# Side-chain substitutions in a nanobody against a NifB/NifX family protein

The target is a NifB/NifX family molybdenum-iron cluster-binding protein from Butyricicoccus, possibly a single domain of it. The site spans several strands, their adjoining loops and a helical face.

Target sequence: MKIAAAYDNGTVCQDFAQTKQFKLYTIEDDHISQMEIVDVAGDPAQCLKQHGAGLLVCGKLDMMQQMALIQAGIAPFPGAYGEADMQVGALFVRMLESEKQEKQQQDACPTPEEGGCASCAHRDACQEYGK

Starting nanobody (VHH, 124 residues): QVQLQESGGGLVQAGDSLRLSCAASGRISDSTAFGWFRQAPGKEREFVAGIKFGGIFIHYADFVKGRFTISRDNVKNTVYLQMNSLKPEDTAVYYCAATDNIDNFSPAESWDYWGQGTQVTVSS

Computed backbone of the complex, before any changes:
Amino acid sequence: MKIAAAYDNGTVCQDFAQTKQFKLYTIEDDHISQMEIVDVAGDPAQCLKQHGAGLLVCGKLDMMQQMALIQAGIAPFPGAYGEADMQVGALFVRMLESEKQEKQQQDACPTPEEGGCASCAHRDACQEYGK
Amino acid sequence: QVQLQESGGGLVQAGDSLRLSCAASGRISDSTAFGWFRQAPGKEREFVAGIKFGGIFIHYADFVKGRFTISRDNVKNTVYLQMNSLKPEDTAVYYCAATDNIDNFSPAESWDYWGQGTQVTVSS
């Protein structure tokens, strides 16, 4: 999977409509392994799709642009500014933390009280009054 | 200003492992990028591996093919290159490099600070 940044000479391009380049980041399990700069050709959302981007870090993004990205299968993260690598790195860390929290929720389900709640055995614990 | 000092080079046999260290001092920050380059006799200095933002970004040259691992101890400001499955063609002087702001790891001219180098010789 790849993360893209709307790219302007080291920084996140502040207006997505004016973006001339994307920087593409190849994601491994625990680090970012590859970085590549590509020129925007034609429709930006299709350009991102053709390069295999699933996520986009960008600056200002209007509603129509956001809809076009989502329809192309790209999750936008607007409002970023500053160094592109730093902003993409911060998103990646947040993704790793979110994945860790998912695993902790799965592991935190009580095993002795199976057969209750919608997504785990916690529904037995939810039936206990006063806890 | 940044000072870099490599160590850990030596003579080894093909298939052996070796760990290089690069001690960094001076103006080091979390955004400081570190890299390893190598130069064989009669060849240009070529990129081996780079690391930035404490290990969130790691990039390897294609010839590494999983044999080398770059890492950083942010407390000691020391960068390592673990070299496994060494081949005679890995014979070179290995240089540590550093810079504060880099977009592309591969060009040697993108790096501001360099160590003196450490020799790695891999015999058949």

Numbering is sequential along each chain rather than by an antibody scheme. All structures and binding outcomes here are computed, not measured.

The starting binder uses CDR2 to contact both a target strand around Ile32 and the helical face around Asp85, while CDR3 reaches Tyr7, Lys23 and Met35. Each candidate makes one substitution in the reference, the best design up to that point, and is compared with it.

## CDR2 along the target strand and helix

The first candidate is I58R. The binder's Ile58 rests against target His31 and forms a main-chain hydrogen bond with Ile32. Put simply, I58R is predicted to make this binder stick about as tightly as before. Arg58 keeps these contacts and adds a salt bridge and a backbone hydrogen bond to target Asp30. Exposed charge pairs compete with water, which may limit their value, and the reference stays unchanged.

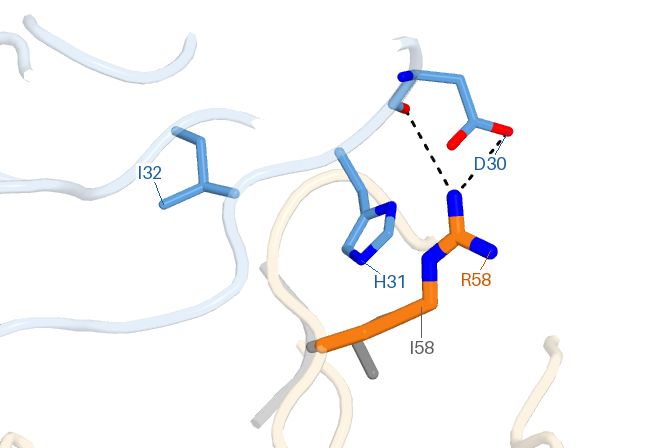
I58R near target Asp30, His31 and Ile32, with the old side chain in gray, the new one in orange and target residues in blue. Only one of the repeated predictions is pictured each time, with dashes for its possible hydrogen bonds; some don't hold up in repeat predictions, and the text doesn't count them.

I56L alters a binder residue that bonds to the backbone of target Ile32 and lies against Phe92 and Val93. Carrying I56L, the binder forms a predicted interaction stronger than that of the reference. Leu56 retains these contacts and also reaches Gly89, suggesting that its branching better fits the hydrophobic helical face. Elsewhere, binder His59 settles against Ser33 and Gln34, the Ile102 backbone bonds to Lys23, and Asp103 no longer lies near the like-charged Asp85, although Ile58 loses His31. This candidate becomes the reference.

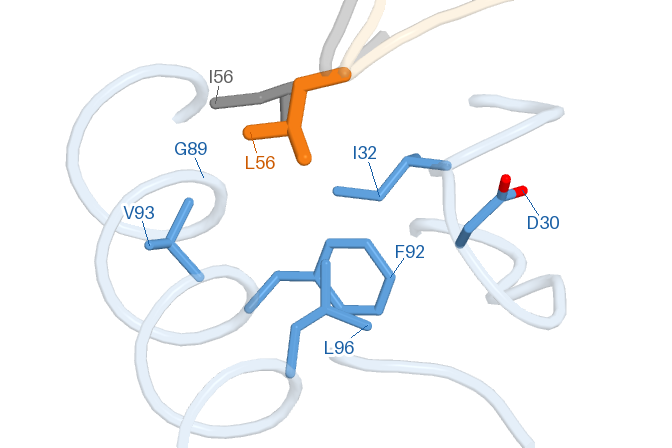
I56L with target Ile32, Gly89, Phe92 and Val93.

F57L replaces a binder ring that touches target Tyr25, Ile32, Met35, Asp85 and Gly89. Under this variant, interaction is predicted to be strongly disfavoured, and no reliable bound arrangement emerges. Leucine is hydrophobic too, but probably lacks the size and flat surface needed to span strands and helix. Phe57 is retained.

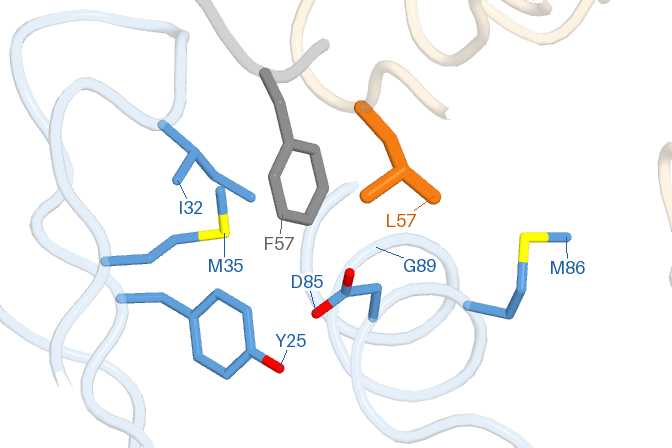
F57L among target Tyr25, Ile32, Met35, Asp85 and Gly89.

I58R is next tested alongside Leu56, where binder Ile58 makes only its main-chain bond to target Ile32. Here the substitution is predicted to make the binder stick far more tightly. Arg58 forms a salt bridge with Asp30 and both touches and hydrogen bonds to His31, while binder Ile102 gains contact with Met35. The contrast with the first candidate may arise because arginine now restores a His31 contact that isoleucine had lost. The reference becomes I56L/I58R.

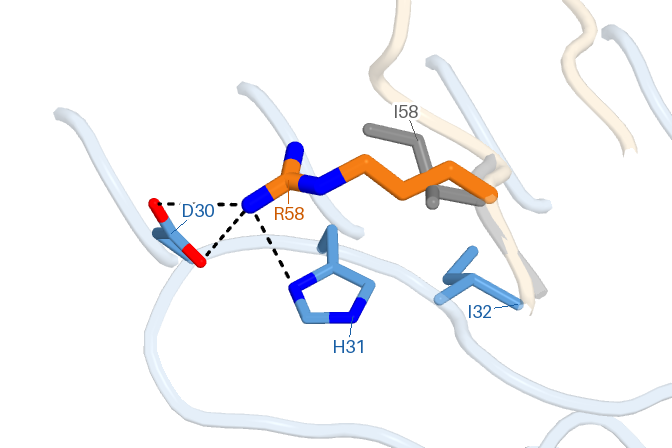
I58R in the Leu56 background, with target Asp30, His31 and Ile32.

L56W enlarges the binder side chain facing target Gly89, Phe92 and Val93, next to the main-chain bond with Ile32. Carrying tryptophan, the binder has a far weaker predicted interaction and cannot be placed with confidence. A position that accepts isoleucine and leucine probably lacks room for an indole ring, so Leu56 stays.

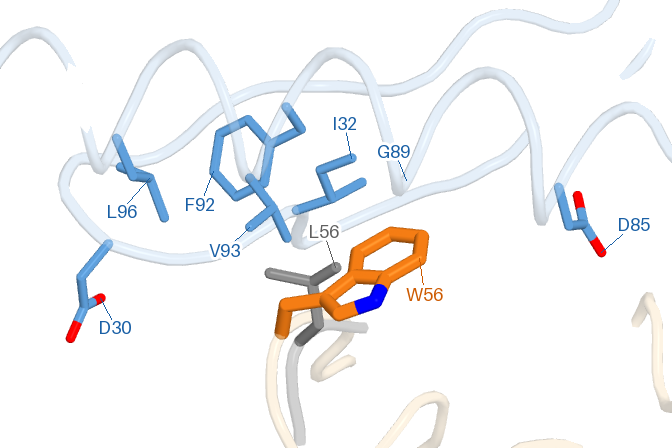
L56W with target Ile32, Gly89, Phe92 and Val93.

## CDR3 beside a target loop

N101K changes binder Asn101, which has no persistent contact with the target. Under this variant, predicted interaction is essentially unaffected. Lys101 hydrogen bonds to target Asn9 and touches Gly10, but binder Ile102 loses Met35. These changes may offset each other, and the substitution is not kept.

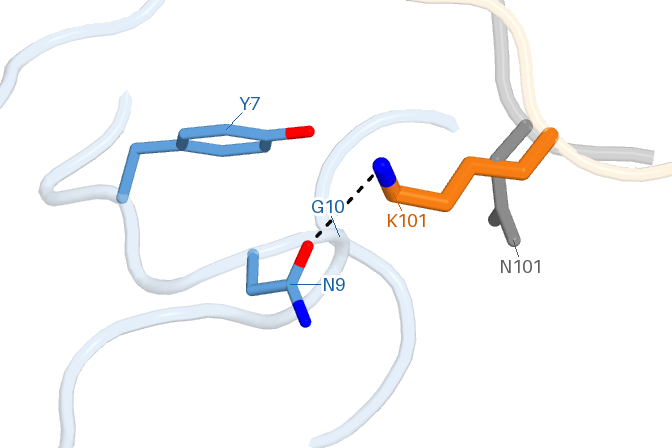
N101K beside target Tyr7, Asn9 and Gly10.

## The flanks of the CDR2 contact

F53L replaces a binder ring lying against target Asp85 and Met86. Put simply, the binder is expected to stick far less tightly. Leu53 reaches only Met86, and binder Ile102 loses both Lys23 and Met35. The broader phenyl ring may help hold the binder at an angle that also seats CDR3. Phe53 is retained.

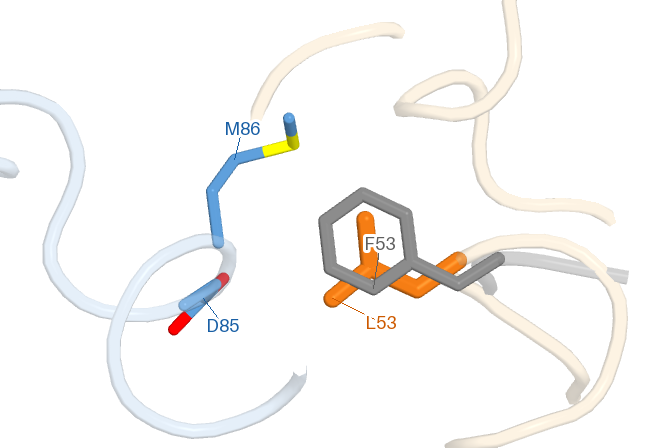
F53L against target Asp85 and Met86.

H59A shortens a binder residue that hydrogen bonds to the backbone of target Ser33 and rests on Ser33 and Gln34. Carrying H59A, the binder forms a much weaker modelled interaction than the reference. Ala59 merely grazes Ser33, binder Ile102 again loses Lys23 and Met35, and Asp103 comes near target Asp85. A methyl group supplies neither the hydrogen bond nor the reach, which likely loosens the fit along the strand. His59 stays.

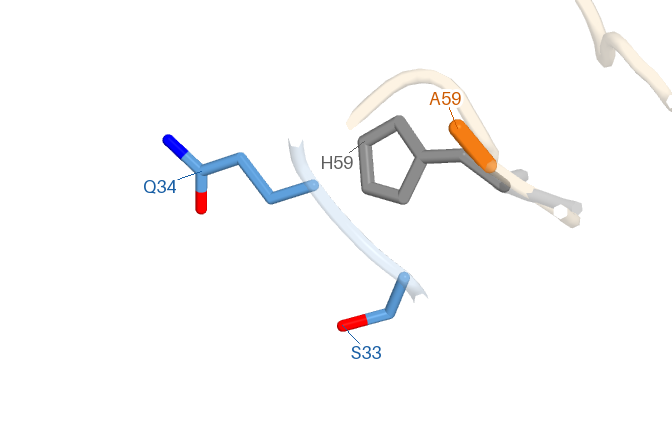
H59A beside target Ser33 and Gln34.

K52R exchanges the binder lysine that lies against target Asp85 and forms a salt bridge with it. Under this variant, interaction is predicted to be disfavoured. Arg52 pairs with both Glu83 and Asp85 but gives up the close packing against Asp85, while binder Ile102 loses Met35 and Asp103 loses its salt bridge to Lys23. The bulkier guanidinium group may fit less well despite the added charge pair, and Lys52 is kept.

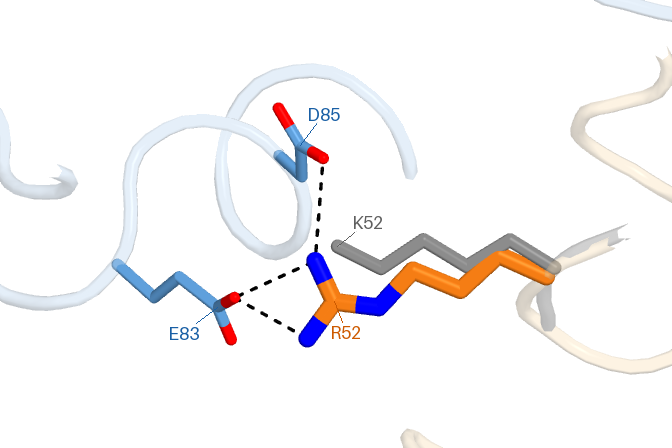
K52R with target Glu83 and Asp85.

## CDR2 across the strands and helix

R58Q removes the charge from the binder residue that engages target Asp30, His31 and the Ile32 backbone. The substitution is predicted to make the binder stick far less tightly, with no dependable placement on the target. Glutamine can hydrogen bond, but is shorter and cannot form the salt bridge. Lost charge is probably only part of the reason, since uncharged isoleucine allowed a bound model. Arg58 stays.

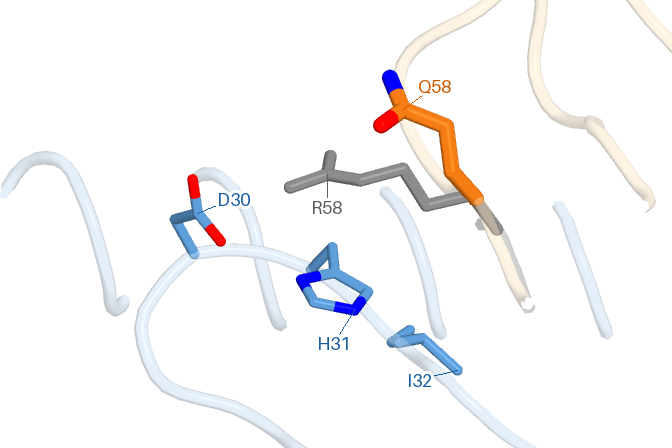
R58Q overlaid on the reference pose, with target Asp30, His31 and Ile32.

F57T puts a small, branched residue in place of the binder ring contacting target Tyr25, Ile32, Met35, Asp85 and Gly89. Carrying threonine, the binder has a far weaker predicted interaction, and its position is unresolved. Like leucine, threonine probably leaves this space underfilled, so it is not adopted.

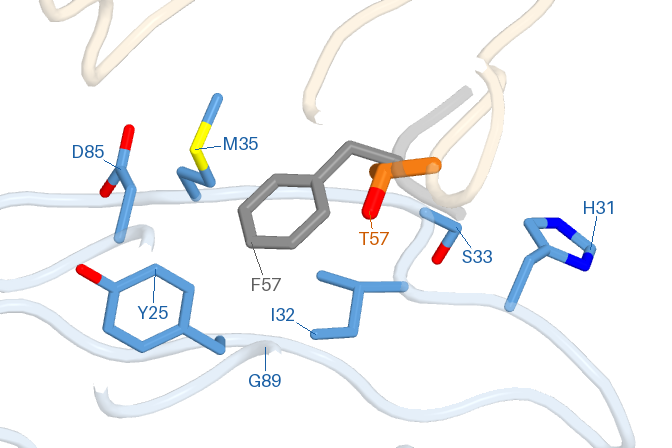
F57T overlaid on the reference pose, with target Tyr25, Ile32, Met35, Asp85 and Gly89.

F53H offers a smaller, polar ring where the binder meets target Asp85 and Met86. Under this variant, predicted interaction is strongly disfavoured. His53 touches only Met86, binder His59 loses its packing against Ser33, Ile102 loses Lys23 and Met35, and Asp103 approaches Asp85. Together with F53L, this suggests that neither a ring nor hydrophobicity alone suffices. Phenylalanine provides both and is retained.

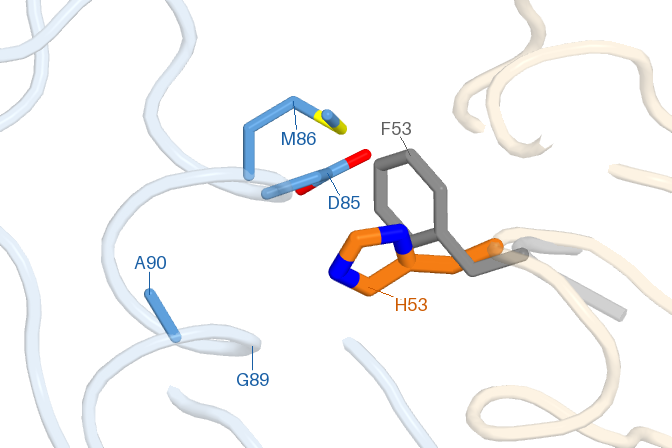
F53H with target Asp85, Met86, Gly89 and Ala90.

## The CDR3 loop

I102L alters a binder residue whose backbone bonds to target Lys23 and whose side chain touches Met35. Put simply, I102L is predicted to make the binder stick more tightly. Leu102 keeps the same partners, and binder Asp103 loses its salt bridge to Lys23, so the contacts do not explain the gain. A subtly better shape or loop conformation is possible. The reference becomes I56L/I58R/I102L.

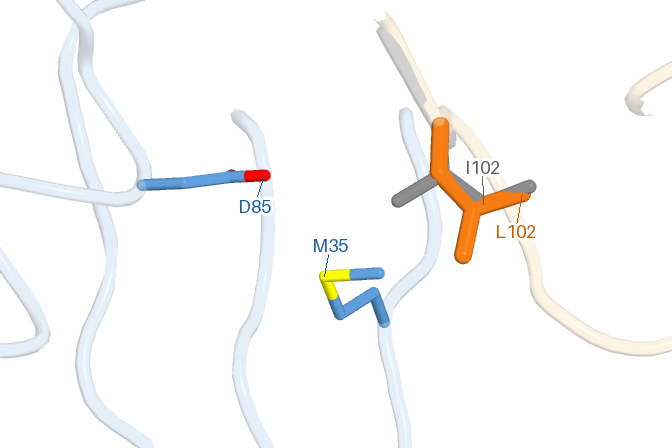
I102L near target Met35 and Asp85.

N101F changes binder Asn101, which in this reference only brushes target Tyr7, Asn9 and Gly10. Carrying N101F, the binder forms a much weaker predicted interaction. Phe101 rests on Gly10, and a hydrogen bond from binder Ser31 in CDR1 to target Glu83 disappears. Since flexible lysine was tolerated earlier, a rigid hydrophobic ring may be poorly suited to this polar loop. Asn101 stays.

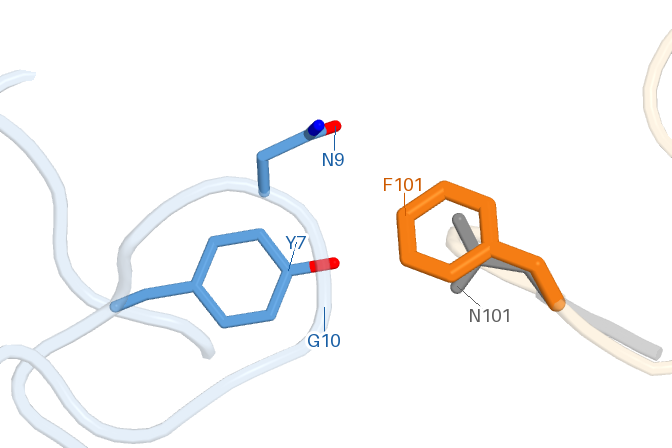
N101F beside target Tyr7, Asn9 and Gly10.

S106E adds a negative charge at binder Ser106, which makes no lasting target contact. Under this variant, interaction is expected to be largely unaffected. Glu106 also finds no steady partner and probably faces solvent, so the reference is unchanged.

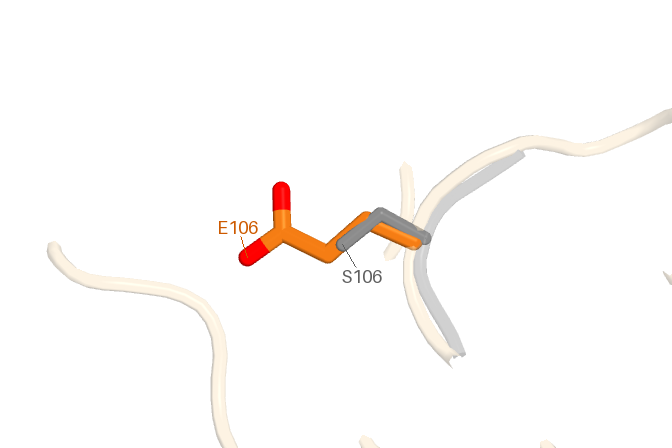
S106E, with no target residue close enough to be drawn.

## Strand contacts from CDR2 and CDR3

F57N introduces an amide where the binder's ring meets target Tyr25, Ile32, Met35, Asp85 and Gly89. The substitution is predicted to make the binder stick far less tightly, and modelling yields no trustworthy complex. Asparagine, like leucine and threonine, presumably cannot reproduce the broad aromatic surface. Phe57 is retained.

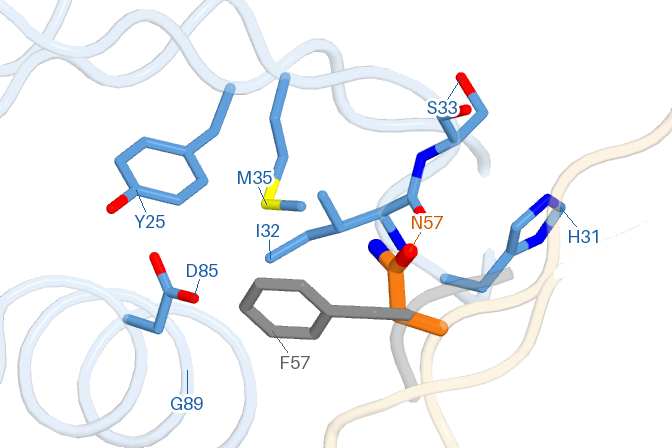
F57N overlaid on the reference pose, with target Tyr25, Ile32, Met35, Asp85 and Gly89.

D103Q lengthens and neutralises binder Asp103, which hydrogen bonds to target Tyr7 and lies against Ile37. Carrying D103Q, the binder has a far weaker computed interaction than the reference. Gln103 loses both contacts and only skims Gly10 and Lys23, and binder Ser31 loses its bond to Glu83. The short carboxylate probably suits the Tyr7 hydroxyl better, although length and charge are not tested separately. Asp103 stays.

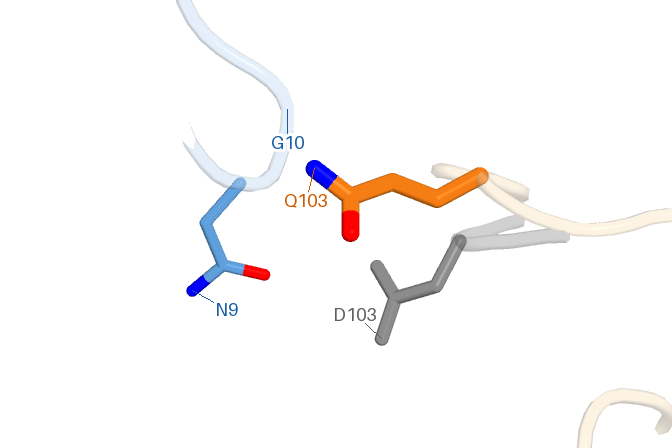
D103Q near target Asn9 and Gly10, with the reference binder overlaid on the candidate's pose.

## What the target asks of a binder

The best design is I56L/I58R/I102L, which has a confidently modelled interface and is predicted to bind far more strongly than the starting nanobody.

Final sequence: QVQLQESGGGLVQAGDSLRLSCAASGRISDSTAFGWFRQAPGKEREFVAGIKFGGLFRHYADFVKGRFTISRDNVKNTVYLQMNSLKPEDTAVYYCAATDNLDNFSPAESWDYWGQGTQVTVSS

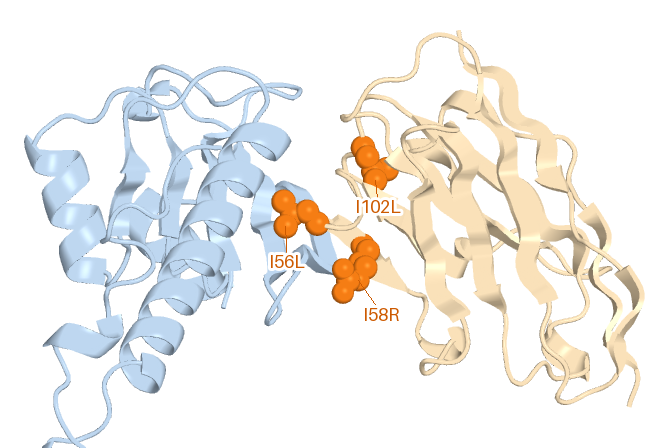
The final complex, with the target in pale blue, the binder in pale orange and the substituted side chains as orange spheres.

The predictions favour an interface carried mainly by CDR2, with binder positions 56 and 58 pairing with the backbone of target Ile32. They favour phenylalanine at 57 to span strands and helix, phenylalanine at 53 over Asp85 and Met86, and leucine at 56 against Gly89, Phe92 and Val93. Around this hydrophobic core, the preferred polar residues are Lys52 for target Asp85, Arg58 for Asp30 and His31 (a benefit seen with Leu56 present), and His59 for Ser33 and Gln34.

In CDR3, the models favour leucine at 102 against target Met35 and aspartate at 103 for Tyr7. Binder Phe105 also touches Met35 but is untested. Lysine at 101 and glutamate at 106 are tolerated without predicted gain.

The predictions argue against smaller side chains at 53, 57 and 59, bulky rings at 56 and 101, glutamine at 58 or 103, and arginine at 52. An added salt bridge or hydrogen bond does not guarantee better predicted binding, and appears most useful when the surrounding fit is preserved.